# An antibody against a Flavobacterium plasmid stabilization protein

The antibody Fv studied here covers two helices and a neighboring strand of a plasmid stabilization protein from Flavobacterium sp., a surface where hydrophobic side chains lie among charged and polar ones. All structures and binding outcomes are computed, and none has been measured.

Target: MEIIFMNSYLRALKKIKNADLILDLNKAIENVENAVTFSEILNVKKLSGFSNCYRIKVNNYRIGLVLDNNVITFVQFEHRKDIYKKFP

Starting design: VH: EVQLVESGGGLIQPGGSLRLSCVVSGFFDDLDVFSWIRQAPGKGLEWVSVIPLLDRTSYADSVKGRFTISRDSSQNTLYLQMNSLRAEDTAVYYCARMEDSGLAWGQGTLVTVSS VL: DIQMTQSPSPLSASVGDRVTITCQASQDISNDLNWYQQKPGKAPKLLIHDATSLEAGVPSRFSGSGSGTDFTFTISSLQPEDIATYYCQQDYILPVTFGGGTKVEIK

Predicted starting complex, target first:
């Protein structure tokens, strides 16, 4: 699927200091990119109350996603405790 | 404070090749986002190429297929391989890193493509 | 890509004048807009980030406003050292893209 990264997401990733988390993030991104349909994406859930907002679980962290016109935008990345303060 | 130093610019004939280098001081890892941005004489700023995480490179349509961005984290160096150069590629080429606010810029290196 | 349309270009003003430069984005970019100053032979210098936030050491005569698609950069009282070209830059998604620039001159 086509992927766009928001700069907010990219800046959040620069704060990571854990090499194992970086590897798991790379796998999650590859899973989204290699998926032919949205239903093939692993560990994804839709956010209640929003028509096009989703999240992917990666360990104790969450990736905030928006789906629009078959394009997946990576909007935010945060710890599970903090993600919903910033996304959506 | 990060410092970026470009090198490798010069005079080249149309159809020729050049490789630009950008040496980055300080912390450099696979999560940094680097861009090449150019400015033709008397013209505005134009993005050329970007390399973010997973080396998911993108190119402006005007350079796609001719230019290749890459990085070597062991040498703290960003590269731009420029092939099949054209007169319209004449510009000052800046390397830039995405910071918490805006971009950190190098001083630029001049590429002149002329017969 | 997000297109950035900047006006006026060029701009002539007198010392002490209020100078206003506008920038429009082709889509909503929230407040993710930066303003740069570039003098001849130099790399661009960041003045304002996130539409309104001044960088450290930037004189208070510089300001920015706006959100969404319409943004404004203002010099409250133009000084001789403010002669430069000014660029807006969207910072919302990659690739980062720039307005066409506004060359500010003293008339």

Numbering is sequential along each chain. Binder residues are labeled heavy or light, and unlabeled residues belong to the target. Each mutant is built on and compared with the reference, the best design so far.

## 1. Heavy D32Y

Heavy D32 forms a salt bridge with K14. With tyrosine here, predicted binding is greatly reduced, and no reliable pose emerges. The lost charge, the added bulk or both could be responsible.

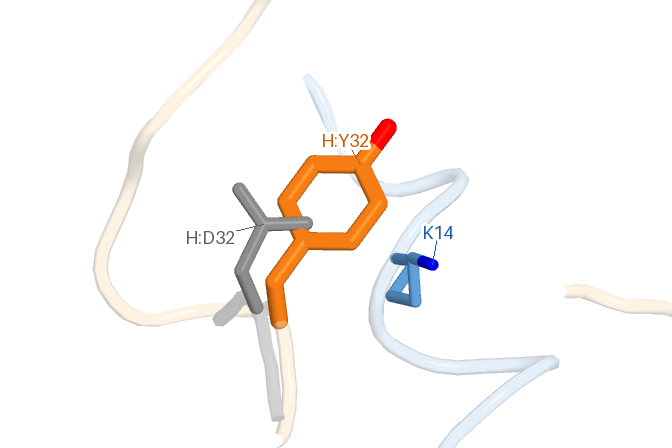
Heavy D32Y near K14, laid onto the reference pose, with the old side chain gray, the new one orange and target residues blue. The close-ups each come from a single predicted structure, whose polar contacts are dashed; only those that persist from model to model count as bonds in the text.

## 2. Heavy D32S/L54T and light Y92S/I93V

Heavy D32 pairs with K14, and heavy L54 rests on N26 and I29. Light Y92 touches M6 and hydrogen-bonds to N7 through the backbone, while light I93 contacts I4 and M6. The mutant is a far poorer predicted binder and cannot be placed confidently. Shrinking several contacts at once may remove too much, but no single edit can be blamed.

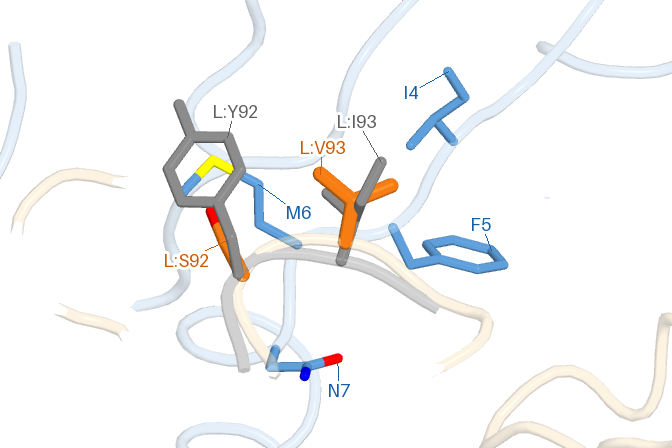
Light Y92S/I93V laid onto the reference pose, beside I4, F5, M6 and N7.

## 3. Heavy V33L/M98T

Heavy V33 touches L10. Heavy M98 lies against N7, L10 and R11, with a backbone hydrogen bond to K14. The calculation strongly disfavors this pair and gives no dependable pose. Leucine may crowd L10, or threonine may be too short and polar to replace methionine.

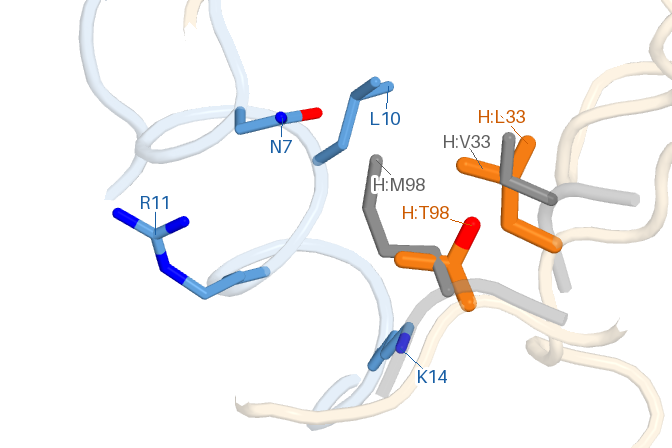
Heavy V33L/M98T with N7, L10, R11 and K14.

## 4. Light Y92L

Light Y92 covers M6 and shares a backbone hydrogen bond with N7. Leucine makes a better predicted binder, and this mutant becomes the reference. Both contacts persist, so they do not explain the gain, though leucine may fit the flexible methionine more comfortably.

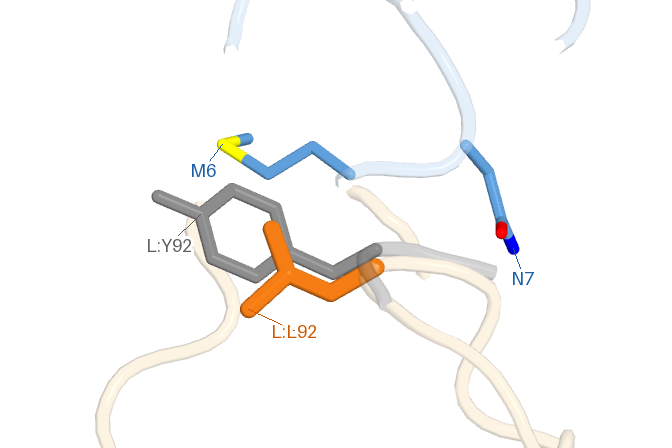
Light Y92L beside M6 and N7.

## 5. Heavy D100T/G102H

Heavy D100 makes a backbone hydrogen bond to R11, which heavy G102 only grazes. The mutant is far inferior by the score, although both contacts remain. Losing a negative charge near R11, or glycine's flexibility, might matter, but the contacts reveal no cause.

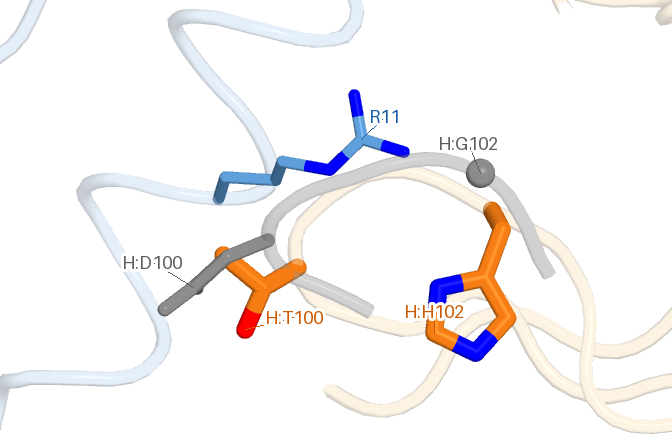
Heavy D100T/G102H near R11.

## 6. Heavy M98D

Heavy M98, which spans N7, L10 and R11, now changes alone. Aspartate is expected to give a much weaker binder, and the pose becomes uncertain. Despite the positive R11 and K14 nearby, this site probably needs nonpolar packing, and burying a carboxylate is costly.

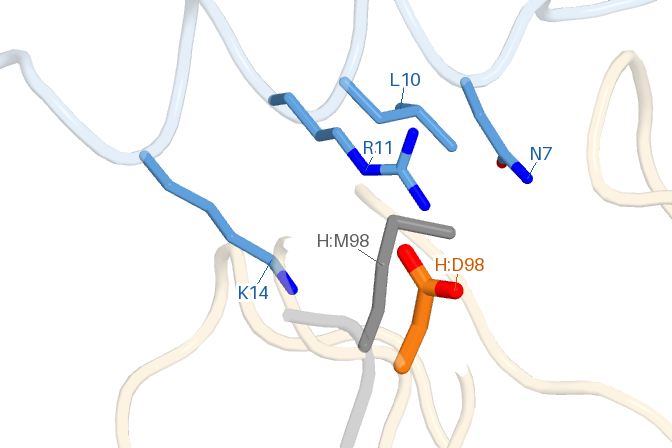
Heavy M98D with N7, L10, R11 and K14.

## 7. Heavy L54F

In the current reference, heavy L54 touches only N26. Predicted binding is improved with phenylalanine, which is carried forward. The ring reaches I22, N26 and I29, plausibly covering more of the helix's hydrophobic face, and heavy L53 gains contact with F5. The salt bridge from heavy D32 to K14 disappears, so it seems dispensable.

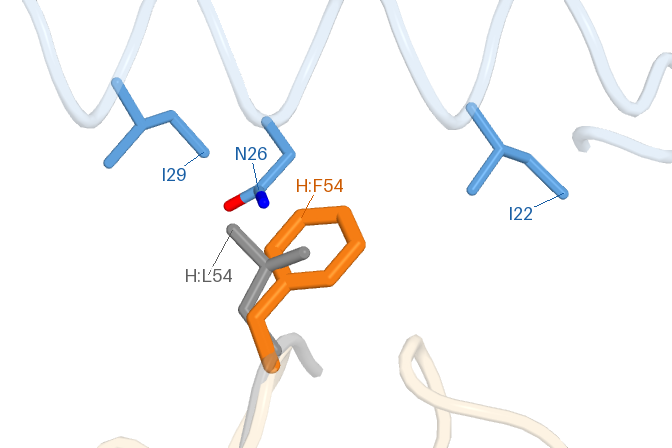
Heavy L54F against I22, N26 and I29.

## 8. Heavy F54K/E99K

Heavy F54 lies across I22, N26 and I29, and heavy E99 makes a backbone hydrogen bond to R11. The two lysines yield a poorer predicted binder. Heavy K99 keeps its bond, but heavy K54 makes no lasting contact. Lost ring packing and added positive charge near R11 are both plausible causes.

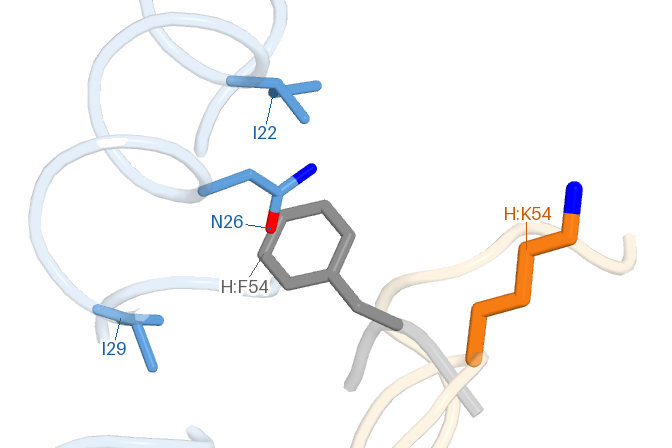
Heavy F54K with I22, N26 and I29.

## 9. Heavy S58R/M98L

Heavy S58 has no stable target contact, whereas heavy M98 touches N7, L10 and R11. Predicted binding is essentially unchanged, so the reference stands. Heavy R58 also stays unengaged. Heavy L98 loses L10 but retains N7, R11 and the backbone bond to K14, and the heavy D32 salt bridge returns. Leucine appears to be an adequate nonpolar substitute.

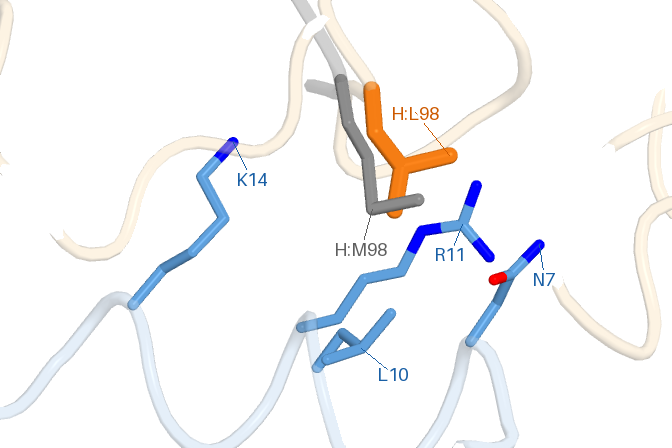
Heavy M98L among N7, L10, R11 and K14.

## 10. Heavy L31F and light D91Y

Heavy L31 sits against L13, I16 and I22. Light D91 hydrogen-bonds twice to N7 and forms a salt bridge with R11. This combination is strongly disfavored by the calculation. Heavy F31 trades I16 for K14, while light Y91 keeps only the backbone bond to N7. Heavy M98 and heavy E99 also lose hold of R11. Disruption around that arginine is a likely cause, though neither edit is tested alone.

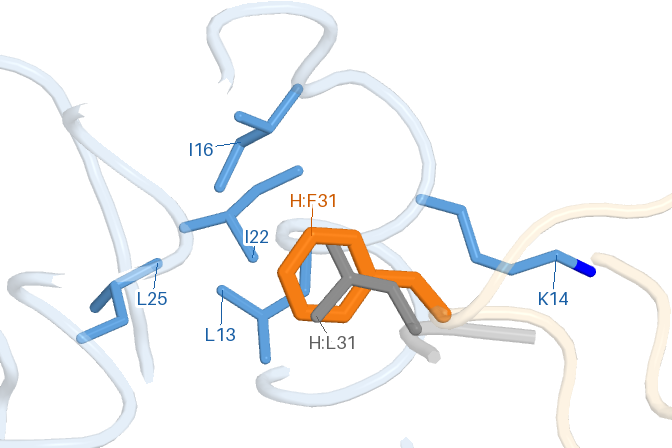
Heavy L31F with L13, K14, I16, I22 and L25.

## 11. Heavy M98L and light L94S

Heavy M98 and light L94 both touch L10, the former also contacting N7 and R11. The mutant is superior by the score and becomes the reference. Both positions release L10, but heavy P52 now meets it and F5. Light S94 forms a backbone-to-backbone hydrogen bond with F5, while heavy F54 loses I29. Since heavy M98L brought no gain in mutant 9, serine may be helping by letting its loop approach the strand, although it is not isolated here.

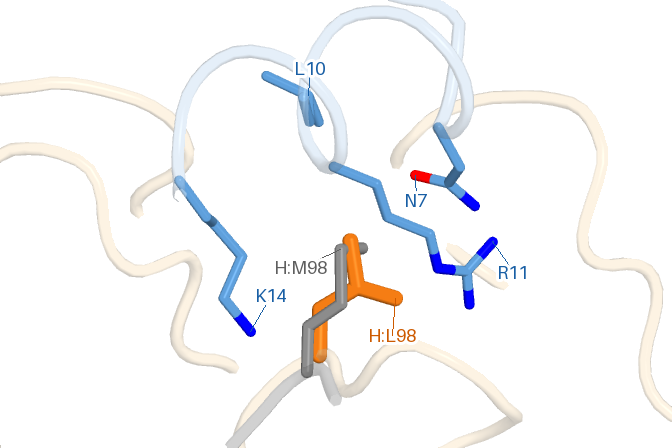
Heavy M98L beside N7, L10, R11 and K14.

## 12. Heavy L31E/P52S/R56K/D100T

Heavy L31 touches I22, heavy P52 contacts F5 and L10, and heavy D100 bonds to R11 through the backbone. Heavy R56 lies along F5 and I29, hydrogen-bonds to N26 and pairs with E33. Predicted binding is sharply reduced, with no trustworthy pose. Two nonpolar contacts turn polar, and lysine lacks arginine's broad bonding group, so several losses may add up.

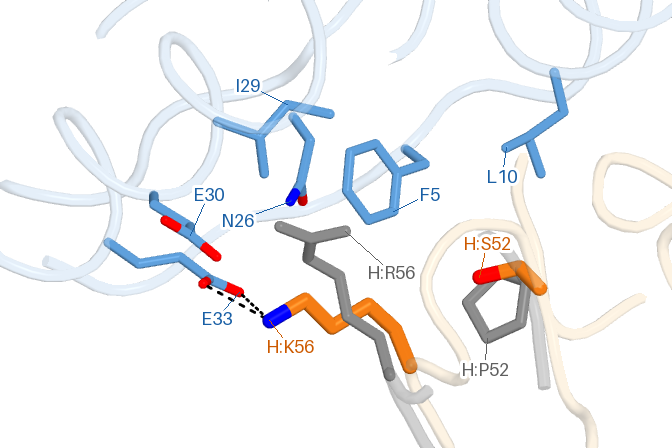
Heavy P52S/R56K with F5, L10, N26, I29, E30 and E33.

## 13. Heavy D30E/P52L/L53P and light T52S

Heavy P52 and heavy L53 both contact F5 and L10, and the latter also reaches L13. Heavy D30 and light T52 make no steady contact. The mutant is expected to be a stronger binder, and all four edits are kept. Heavy L52 covers F5 and L10, heavy P53 covers L10 and L13, and heavy E30 reaches I22, while light S52 stays unengaged. Heavy L31 gains L13 and K14, and heavy F54 regains I29. Moving the proline may seat the loops better, but the credit belongs to the set.

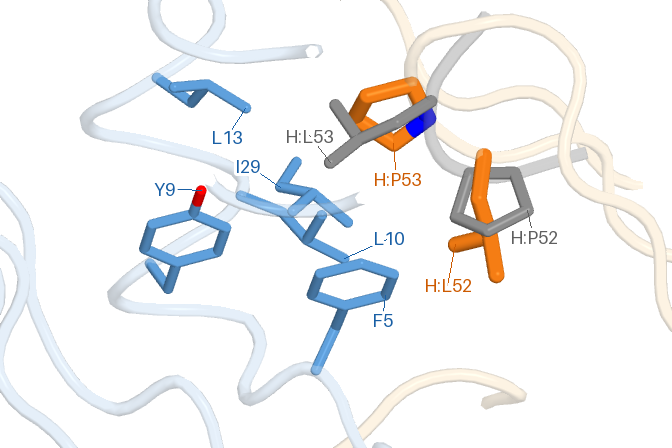
Heavy P52L/L53P with F5, Y9, L10, L13 and I29.

## 14. Heavy P53K

Heavy P53 rests on L10 and L13. Lysine makes a much poorer predicted binder. It touches both leucines and even hydrogen-bonds to the L10 backbone, but heavy L31 loses L13 and K14, and heavy L98 loses L10. A long, charged side chain in this hydrophobic patch probably unsettles its neighbors.

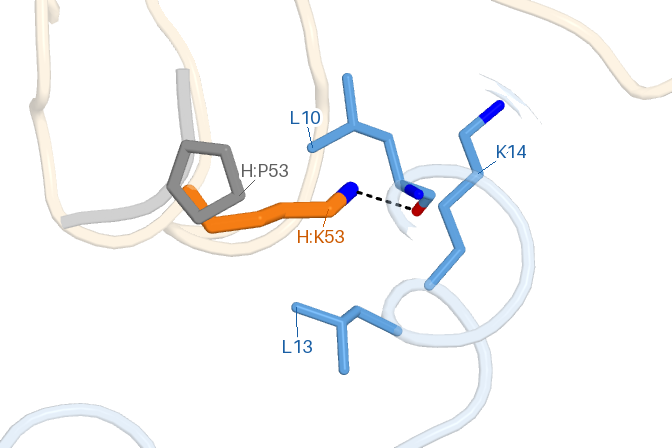
Heavy P53K near L10, L13 and K14.

## 15. Heavy D29F

Heavy D29 forms a salt bridge with K17. Phenylalanine leaves predicted binding about the same and is not adopted. The ring settles on K14 and I22, while heavy L31 loses L13 and K14 and heavy R56 loses F5. The gains and losses seem to cancel.

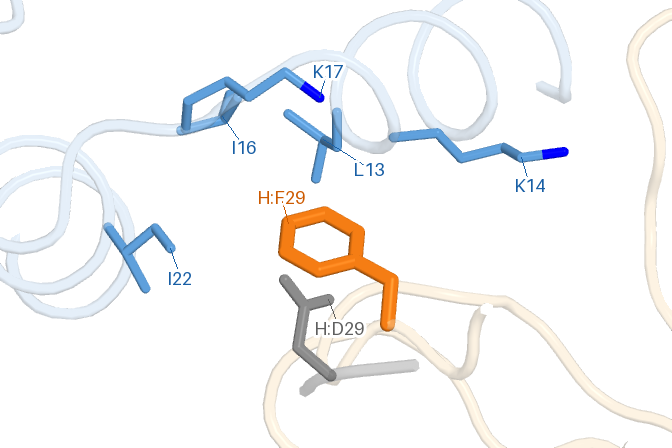
Heavy D29F with L13, K14, I16, K17 and I22.

## 16. Light L92P

Light L92 contacts M6 and shares a backbone hydrogen bond with N7. Proline is disfavored by the calculation. That bond survives, but both light P92 and light I93 lose M6, and light S94 loses a backbone bond to N7. The rigid ring may bend the loop away from M6.

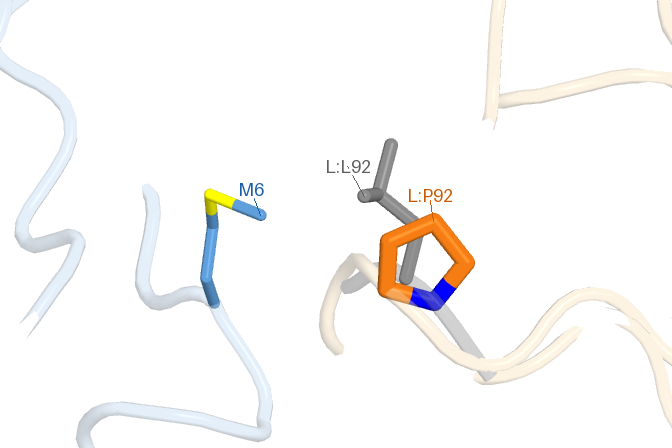
Light L92P beside M6.

## What this target wants from a binder

Mutant 13 is the best design, a far better predicted binder than the start, with a confidently modelled interface. It carries heavy D30E/P52L/L53P/L54F/M98L and light T52S/Y92L/L94S.

Final design: VH: EVQLVESGGGLIQPGGSLRLSCVVSGFFDELDVFSWIRQAPGKGLEWVSVILPFDRTSYADSVKGRFTISRDSSQNTLYLQMNSLRAEDTAVYYCARLEDSGLAWGQGTLVTVSS VL: DIQMTQSPSPLSASVGDRVTITCQASQDISNDLNWYQQKPGKAPKLLIHDASSLEAGVPSRFSGSGSGTDFTFTISSLQPEDIATYYCQQDLISPVTFGGGTKVEIK

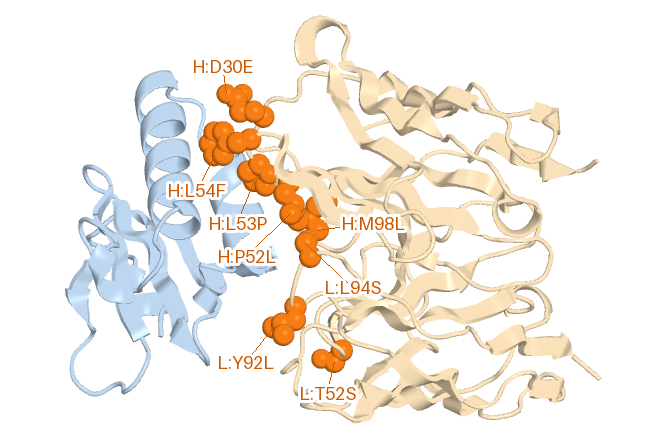
The whole final complex, with the target pale blue, the binder pale orange and side chains that differ from the start as orange spheres.

The predictions favor nonpolar coverage of F5, L10, L13, I22 and I29. Heavy L31, V33, L52 and P53 supply compact hydrophobic side chains, and heavy 54 does better with an aromatic ring than with leucine. Heavy 98 accepts methionine or leucine. Along I4 to N7, the favored arrangement is leucine at light 92, isoleucine at light 93 and a small serine at light 94, which hydrogen-bonds to F5 and N7.

Around this core, the best model keeps light D91 against N7 and R11, heavy R56 against N26 and E33, and backbone bonds from heavy 99 and 100 to R11. These residues were changed only in combinations, so their individual worth is uncertain. The salt bridge from heavy D29 to K17 appears replaceable.

The calculations argue against charge in the nonpolar sites, notably lysine at heavy 53 and aspartate at heavy 98. They also disfavor proline at light 92, and tyrosine at heavy 32 even though the salt bridge there comes and goes.